User: How can a small protein grip a surface that mixes exposed hydrophobic side chains with charged groups and loop backbone? The target is a copper amine oxidase N-terminal domain-containing protein from Colibacter massiliensis, and the binder has 82 residues.

Target sequence: MKRFKTVFLFLLCLCSTPEFTAGAMTPTAYRLSVDGTAAAGTIYEEKGVYMVPLRVVSEGLGYTVTWDGEKRVATADMSIAALSAVPGSTTYGRKGKLKVINLTQDFTYGAAAQIIDGRMYVPAEFFRDLFNNVTITDGVLTIAPQRAYLDGDAAVR

Starting binder: MEFVKFELEIKLKLKEWQVIKVMEKIVNKFGIDPDNASLSIKFKGGKFTITATVPKEAKEEYEKFLEELLKALRKLSKIEEV

This is the structural model for those sequences.
Amino acid sequence: MKRFKTVFLFLLCLCSTPEFTAGAMTPTAYRLSVDGTAAAGTIYEEKGVYMVPLRVVSEGLGYTVTWDGEKRVATADMSIAALSAVPGSTTYGRKGKLKVINLTQDFTYGAAAQIIDGRMYVPAEFFRDLFNNVTITDGVLTIAPQRAYLDGDAAVR
Amino acid sequence: MEFVKFELEIKLKLKEWQVIKVMEKIVNKFGIDPDNASLSIKFKGGKFTITATVPKEAKEEYEKFLEELLKALRKLSKIEEV
């Protein structure tokens, strides 16, 4: 009876080796900038997709981040929408918050959300669909609100 | 009650935030009632698609709404290109 559990635990230990993580995401030398401020954290790359720490970026943008442990869903919540990530899923669901204008939509970015060392990573383009610009210039990946970039009087006039 | 559906696809060099903010302004100007109308927008590949479902008797007013919306978006787009 205990023999079966012991074998299962050994297989779980083998399955938790770094090979799974190393094969999925590769660290980059890019630095992270969020809303004009340097942010901590490693930016990874997987299948041509840059992966960023969800909580660090979201909190740097002033968003609320929640985790539903039963559904295993992380949600970044901002003024007009909320966007959700599920570990292992390549599909990201946005829920609109506006009454007349429906912003609810699903997105894919070519990489699944992943939890590494207690941190969730999502494609950087996740934040574009929360109405930010996502750019890479001079070794820095920048995520900044479209409202701040285009919130000048010229963009509104 | 009978409804009509409008669908409009627009190719303009605008950011998603700009489109949404203009739409909110025009929605407020026309006093659009969320209980009697459905308005959605999707962004893909430099295009955005606006879909509206409205009561048939309000068709003409929604045509004016869409005309005003397009006018505002085109004006903003020209500013962005300059």

Model: It has to cover the greasy parts while satisfying any polar groups it buries. Initially, the binder's first helix lies against the target's I80, L98, I101, L103, F131 and Q146, and its second strand runs beside the target's N102. All structures here, and all verdicts on binding, come from computation rather than measurement.

User: What do the binder substitutions P34K, I41M and F43Y do together? P34, in a loop, rests on target K99 and V100. On the second strand, I41 grazes target residues 101–103, and F43 grazes Q105.

Model: The variant is computed to be strongly unfavorable. It docks differently, with K34 just brushing the target's V100 and neither M41 nor Y43 holding a contact. Losing proline's rigidity may contribute, but the three effects can't be separated.

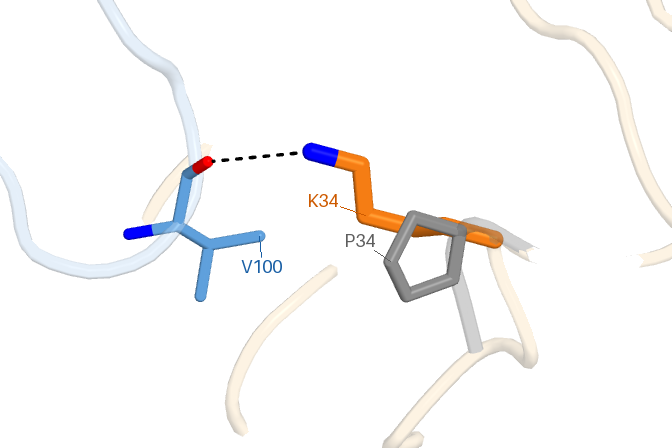
P34K near target V100, with the old binder overlaid on the new pose, the old side chain gray, the new one orange and the target blue. Only one of the repeated predictions is pictured each time, with dashes for its possible hydrogen bonds; the text follows the consensus of the predictions, so the two can differ.

User: What about I20T? This first-helix isoleucine sits against the target's I80, L103 and F131.

Model: It comes out far behind in the prediction, with no reliable binding arrangement. Threonine is smaller and carries a hydroxyl, which probably suits this hydrophobic patch poorly.

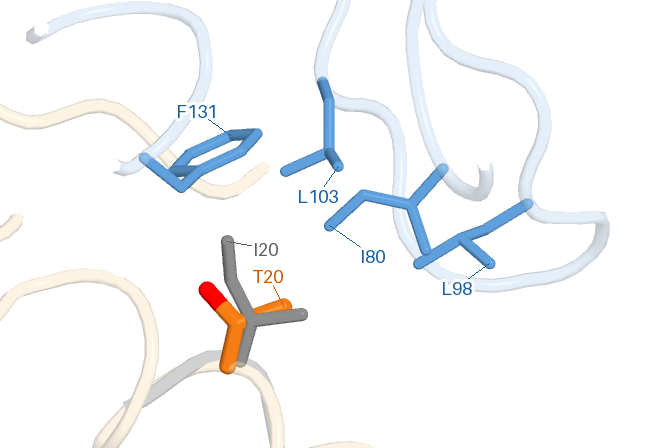
I20T, overlaid on the earlier pose, with target I80, L98, L103 and F131.

User: On the second strand, K42 only skims the target's Q105. How does K42R fare?

Model: It is predicted to be highly deleterious despite keeping the charge. The binder shifts, R42 has no lasting partner, and the binder's E16 settles against target Q146. The contacts don't explain so large a loss.

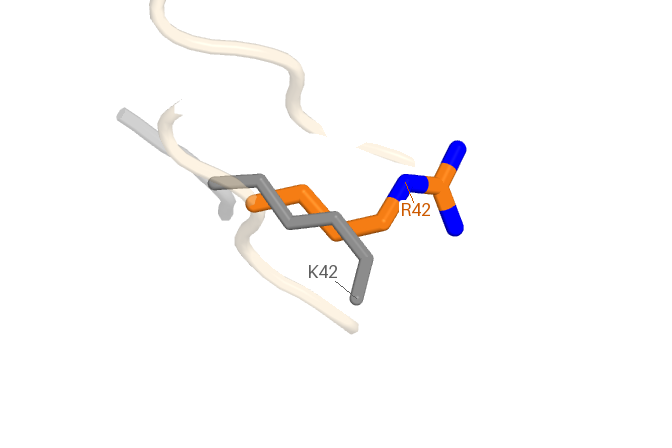
K42R, with the old binder overlaid on the new pose and no target residue near enough to show.

User: And E24R, L76M and I79T? Helical E24 lies against the target's L98 and I101, while L76 and I79 make no consistent contact.

Model: This variant comes out behind in the prediction. R24 keeps the same partners, M76 brushes target Y149, and T79 stays clear. Even a new salt bridge, from binder K21 to target D153, doesn't compensate for a cost whose source is unclear.

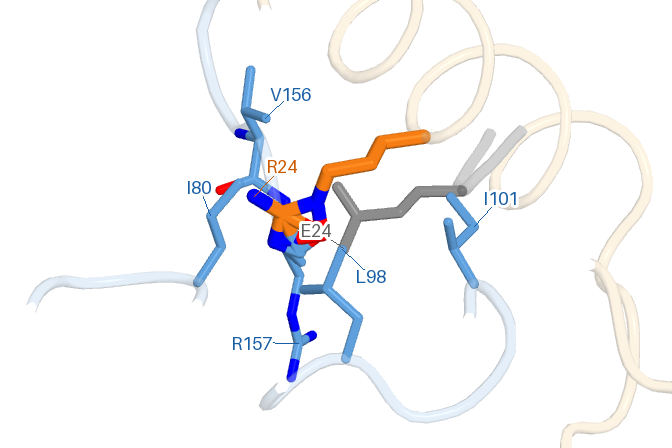
E24R with target I80, L98, I101, V156 and R157.

User: In the first helix, Q18 leans on the target's L150. What happens with Q18E?

Model: The substitution is computed to be very unfavorable. The pose moves and E18 loses steady contact. Glutamate has nearly glutamine's shape, so its charge, or the loss of the amide's hydrogen-bond donor, is the likely cause.

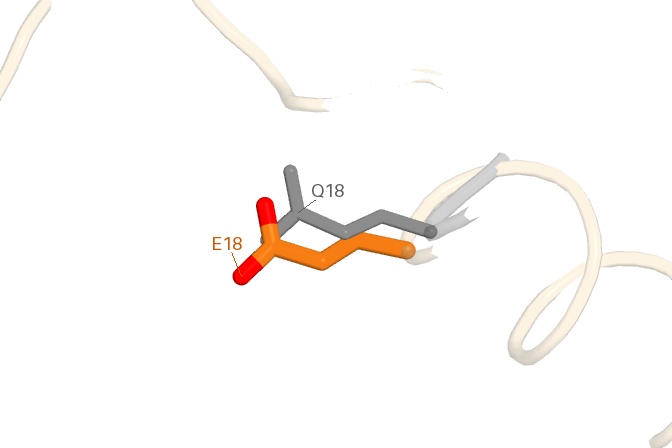
Q18E, with the old binder overlaid on the new pose and no target residue within drawing range.

User: How about K15I, I20V and E80D? Loop residue K15 hydrogen-bonds to target N133 and touches Q146, I20 meets the I80, L103 and F131 patch, and the binder's E80 has no regular partner.

Model: Together they are predicted to be deleterious. I15 still touches the target's Q146 but cannot bond to N133, V20 keeps L103 and F131 but not I80, and D80 remains uninvolved. The missing bond or the reduced packing could be responsible.

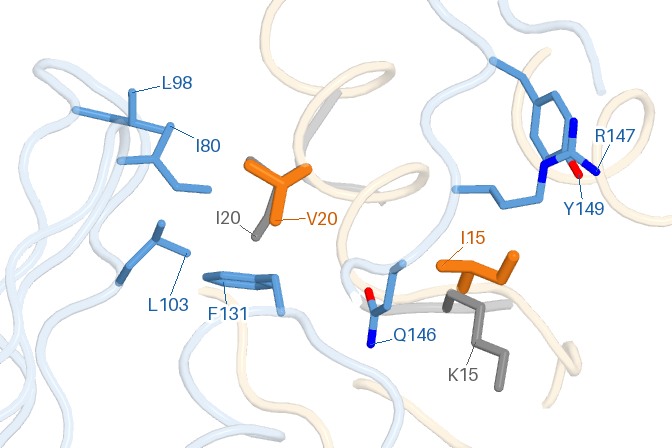
I20V and K15I with target I80, L98, L103, F131, Q146, R147 and Y149.

User: What of K13E, W17L and I41L? K13 has no stable contact, and I41 grazes target residues 101–103. Helical W17 lies against target I80, F131, Q146 and R147, with a backbone hydrogen bond to Q146.

Model: This variant comes out ahead in the prediction and becomes the working design. L17 trades target I80 for A148 and keeps the rest. L41 nestles against target L103 and pairs backbones with N102, while E13 stays free. Binder Q18 now bonds to the backbone of target Y149, K21 meets A148, and F43's backbone bonds to Q105. The leucines may seat helix and strand more snugly, though no single substitution can be credited.

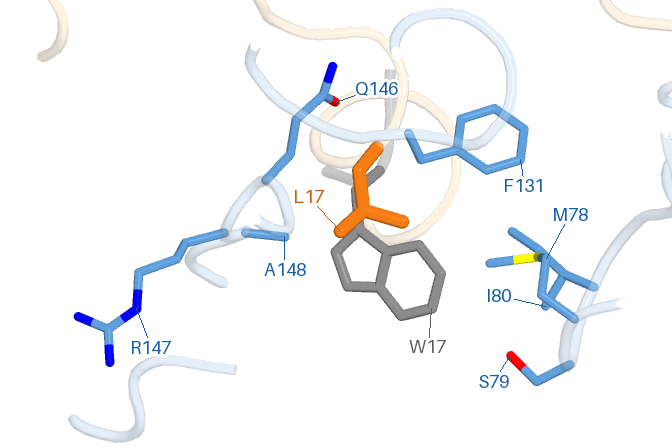
W17L with target M78, S79, I80, F131, Q146, R147 and A148.

User: With helical K21 now on the target's A148, what does K21A do?

Model: It is predicted to be neutral, and is not carried forward. A21 only skims target A148. Binder L17 picks up V156, while Q18 loses its bond to Y149 and I20 leaves I80. The lysine seems dispensable.

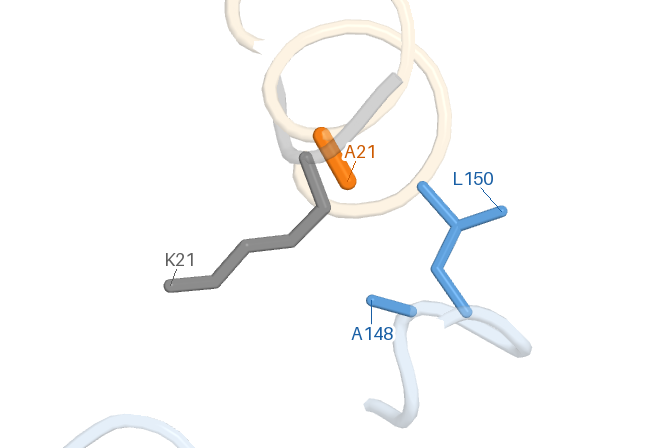
K21A with target A148 and L150.

User: Suppose the first helix takes K21R, E24P and V27T. K21 touches target A148, E24 touches L98 and I101, and V27 touches V100 and I101.

Model: The combination is computed to be severely unfavorable, and no dependable pose emerges. Proline could disrupt the helix, and threonine brings a hydroxyl to a greasy contact, but neither is tested alone.

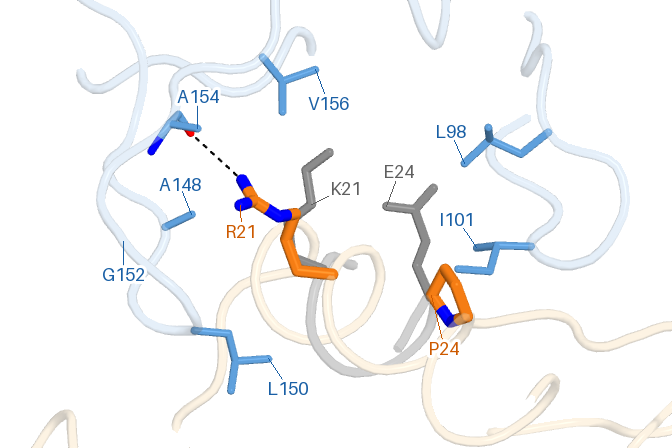
K21R and E24P with target L98, I101, A148, L150, G152, A154 and V156.

User: In the second helix, L76 now brushes the target's Y149. What about L76R?

Model: It comes out about level in the prediction, so the working design stands. R76 rests on target L150 and L17 reaches V156, but Q18 lets go of Y149, and I20 of I80. These gains and losses may cancel.

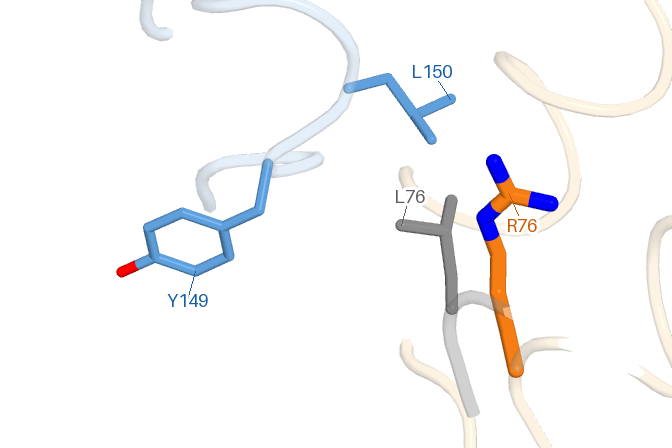
L76R with target Y149 and L150.

User: And M23D, L39A and L41F? Helical M23 covers target I101. On the strand, L39 touches V100 and pairs backbones with V100 and N102, while L41 pairs with N102 and touches L103.

Model: This set is predicted to be strongly deleterious, leaving no credible pose. Placing a charge against the target's I101, shrinking one leucine or enlarging the other could each spoil the hydrophobic fit.

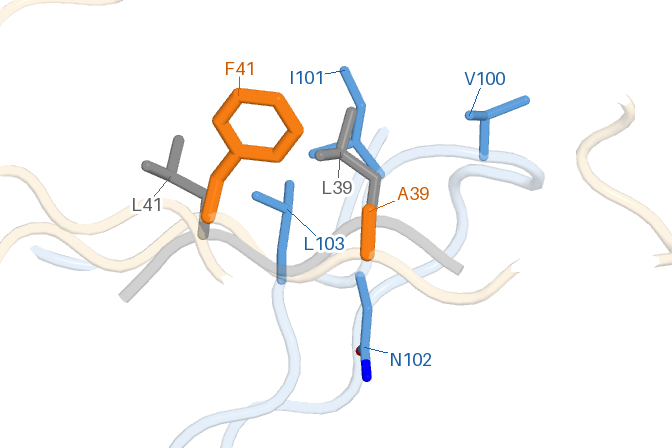
L41F and L39A, overlaid on the earlier pose, with target V100, I101, N102 and L103.

User: What does L41A do alone, given that leucine's hold on target N102 and L103?

Model: It is computed to be unfavorable. A41 keeps no steady contact, binder F43 loses its bond to target Q105, and I20 leaves I80. Alanine has the same backbone groups, so leucine's side chain probably positions the strand for hydrogen bonding.

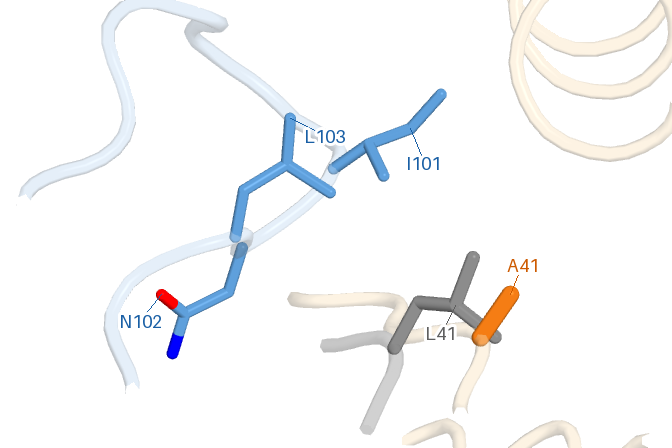
L41A with target I101, N102 and L103.

User: How do E24D, V27I and K75E fare? E24 contacts target L98 and I101, V27 contacts V100 and I101, and K75 grazes D151.

Model: They come out far behind in the prediction. In a different pose, D24 touches target residues 98–101 and bonds to the backbone of K99, V100 and I101. I27 keeps only V100, and E75 has no partner. The new bonds apparently can't make up for the original arrangement.

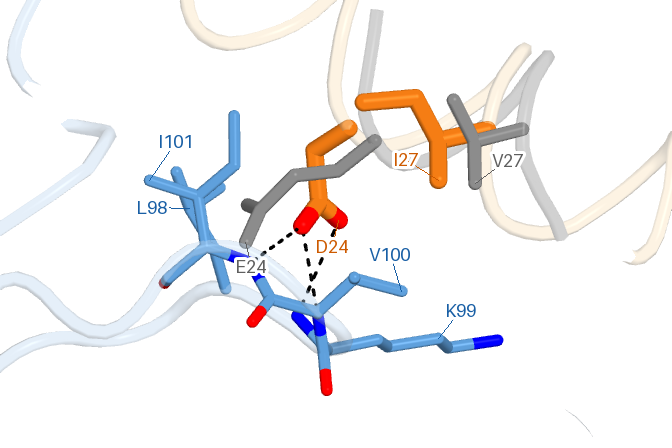
E24D and V27I near target L98, K99, V100 and I101, with the old binder overlaid on the new pose.

User: What about K15R, L41K and E80N? K15 engages target N133 and Q146, L41 engages N102 and L103, and binder E80 has no regular partner.

Model: The variant is computed to be highly unfavorable, with no trustworthy docking. A charged lysine facing the target's L103 is a plausible cause, though the other substitutions may contribute.

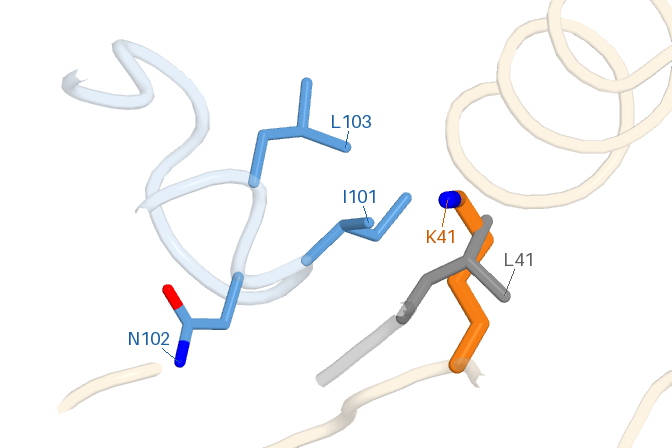
L41K with target I101, N102 and L103.

User: And L41D, K75R and L76Q? L41 holds target N102 and L103, while K75 and L76 skim D151 and Y149, respectively.

Model: These are predicted to be severely deleterious, again without a reliable pose. Burying aspartate beside the target's L103 would be costly, which fits a need for hydrophobic packing at binder position 41 without isolating it.

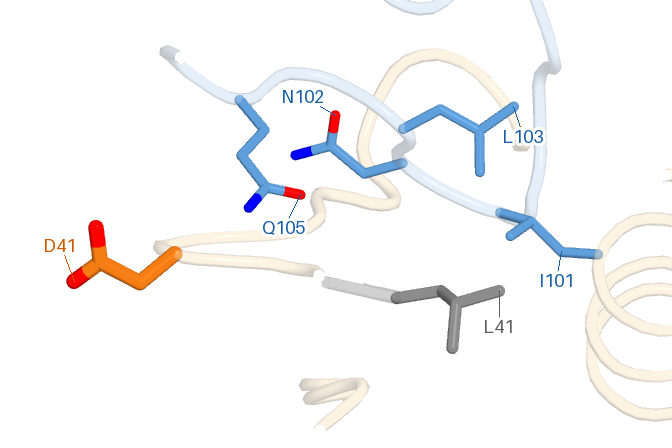
L41D, overlaid on the earlier pose, with target I101, N102, L103 and Q105.

User: S77, on the binder's fourth strand, has no consistent target contact. What does S77A do?

Model: It is predicted to be beneficial and joins the working design. A77 has no steady contact either, so contacts don't explain the gain. An effect on the binder's own fold is possible.

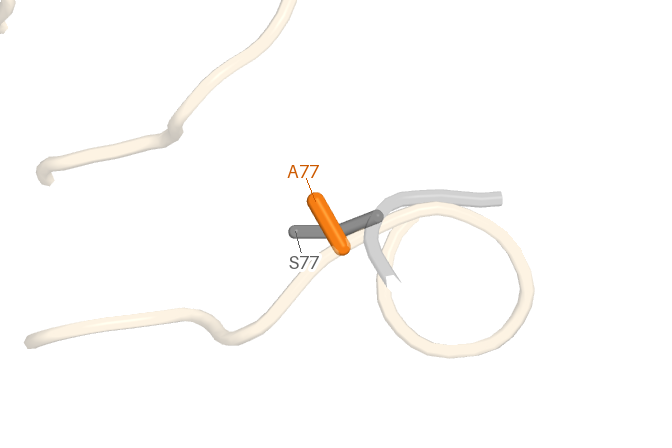
S77A, with no target residue close enough to appear.

User: Which design is best overall, and what does this target want?

Model: The best carries K13E, W17L, I41L and S77A, and comes out far ahead of the start, with a confidently predicted interface.

Final binder: MEFVKFELEIKLELKELQVIKVMEKIVNKFGIDPDNASLSLKFKGGKFTITATVPKEAKEEYEKFLEELLKALRKLAKIEEV

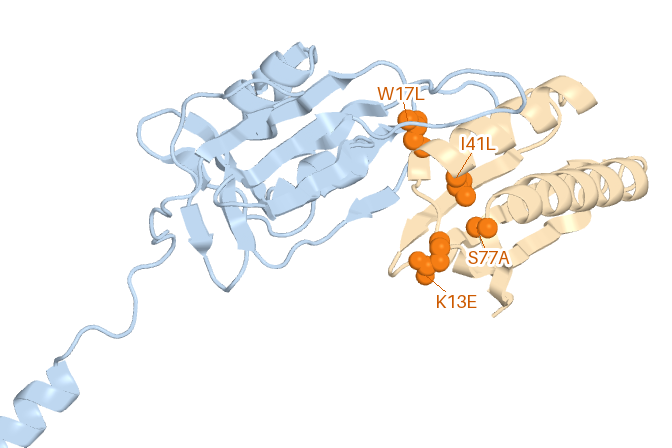
The final complex, with the target pale blue, the binder pale orange and the substituted side chains as orange spheres.

The predictions favor a hydrophobic helix face beside a well-anchored strand. On the helix, the binder's L17 and I20 cover the target's F131, with I20 also reaching L103, while M23 and V27 cover I101. On the strand, L39 and L41 pair with the backbone of target N102, and L41's side chain rests on L103. Around these, the favored design has binder K15 bonding to target N133, E16 forming a salt bridge with R94, and an uncharged Q18 bonding to the backbone of Y149.

In the binder, the predictions argue against threonine at 20, glutamate at 18, arginine at 42 and alanine at 41. Less directly, they discourage charge at 23 or 41 and proline within the helix. Positions 21 and 76 appear more forgiving, and extra polar contacts don't by themselves improve predicted binding.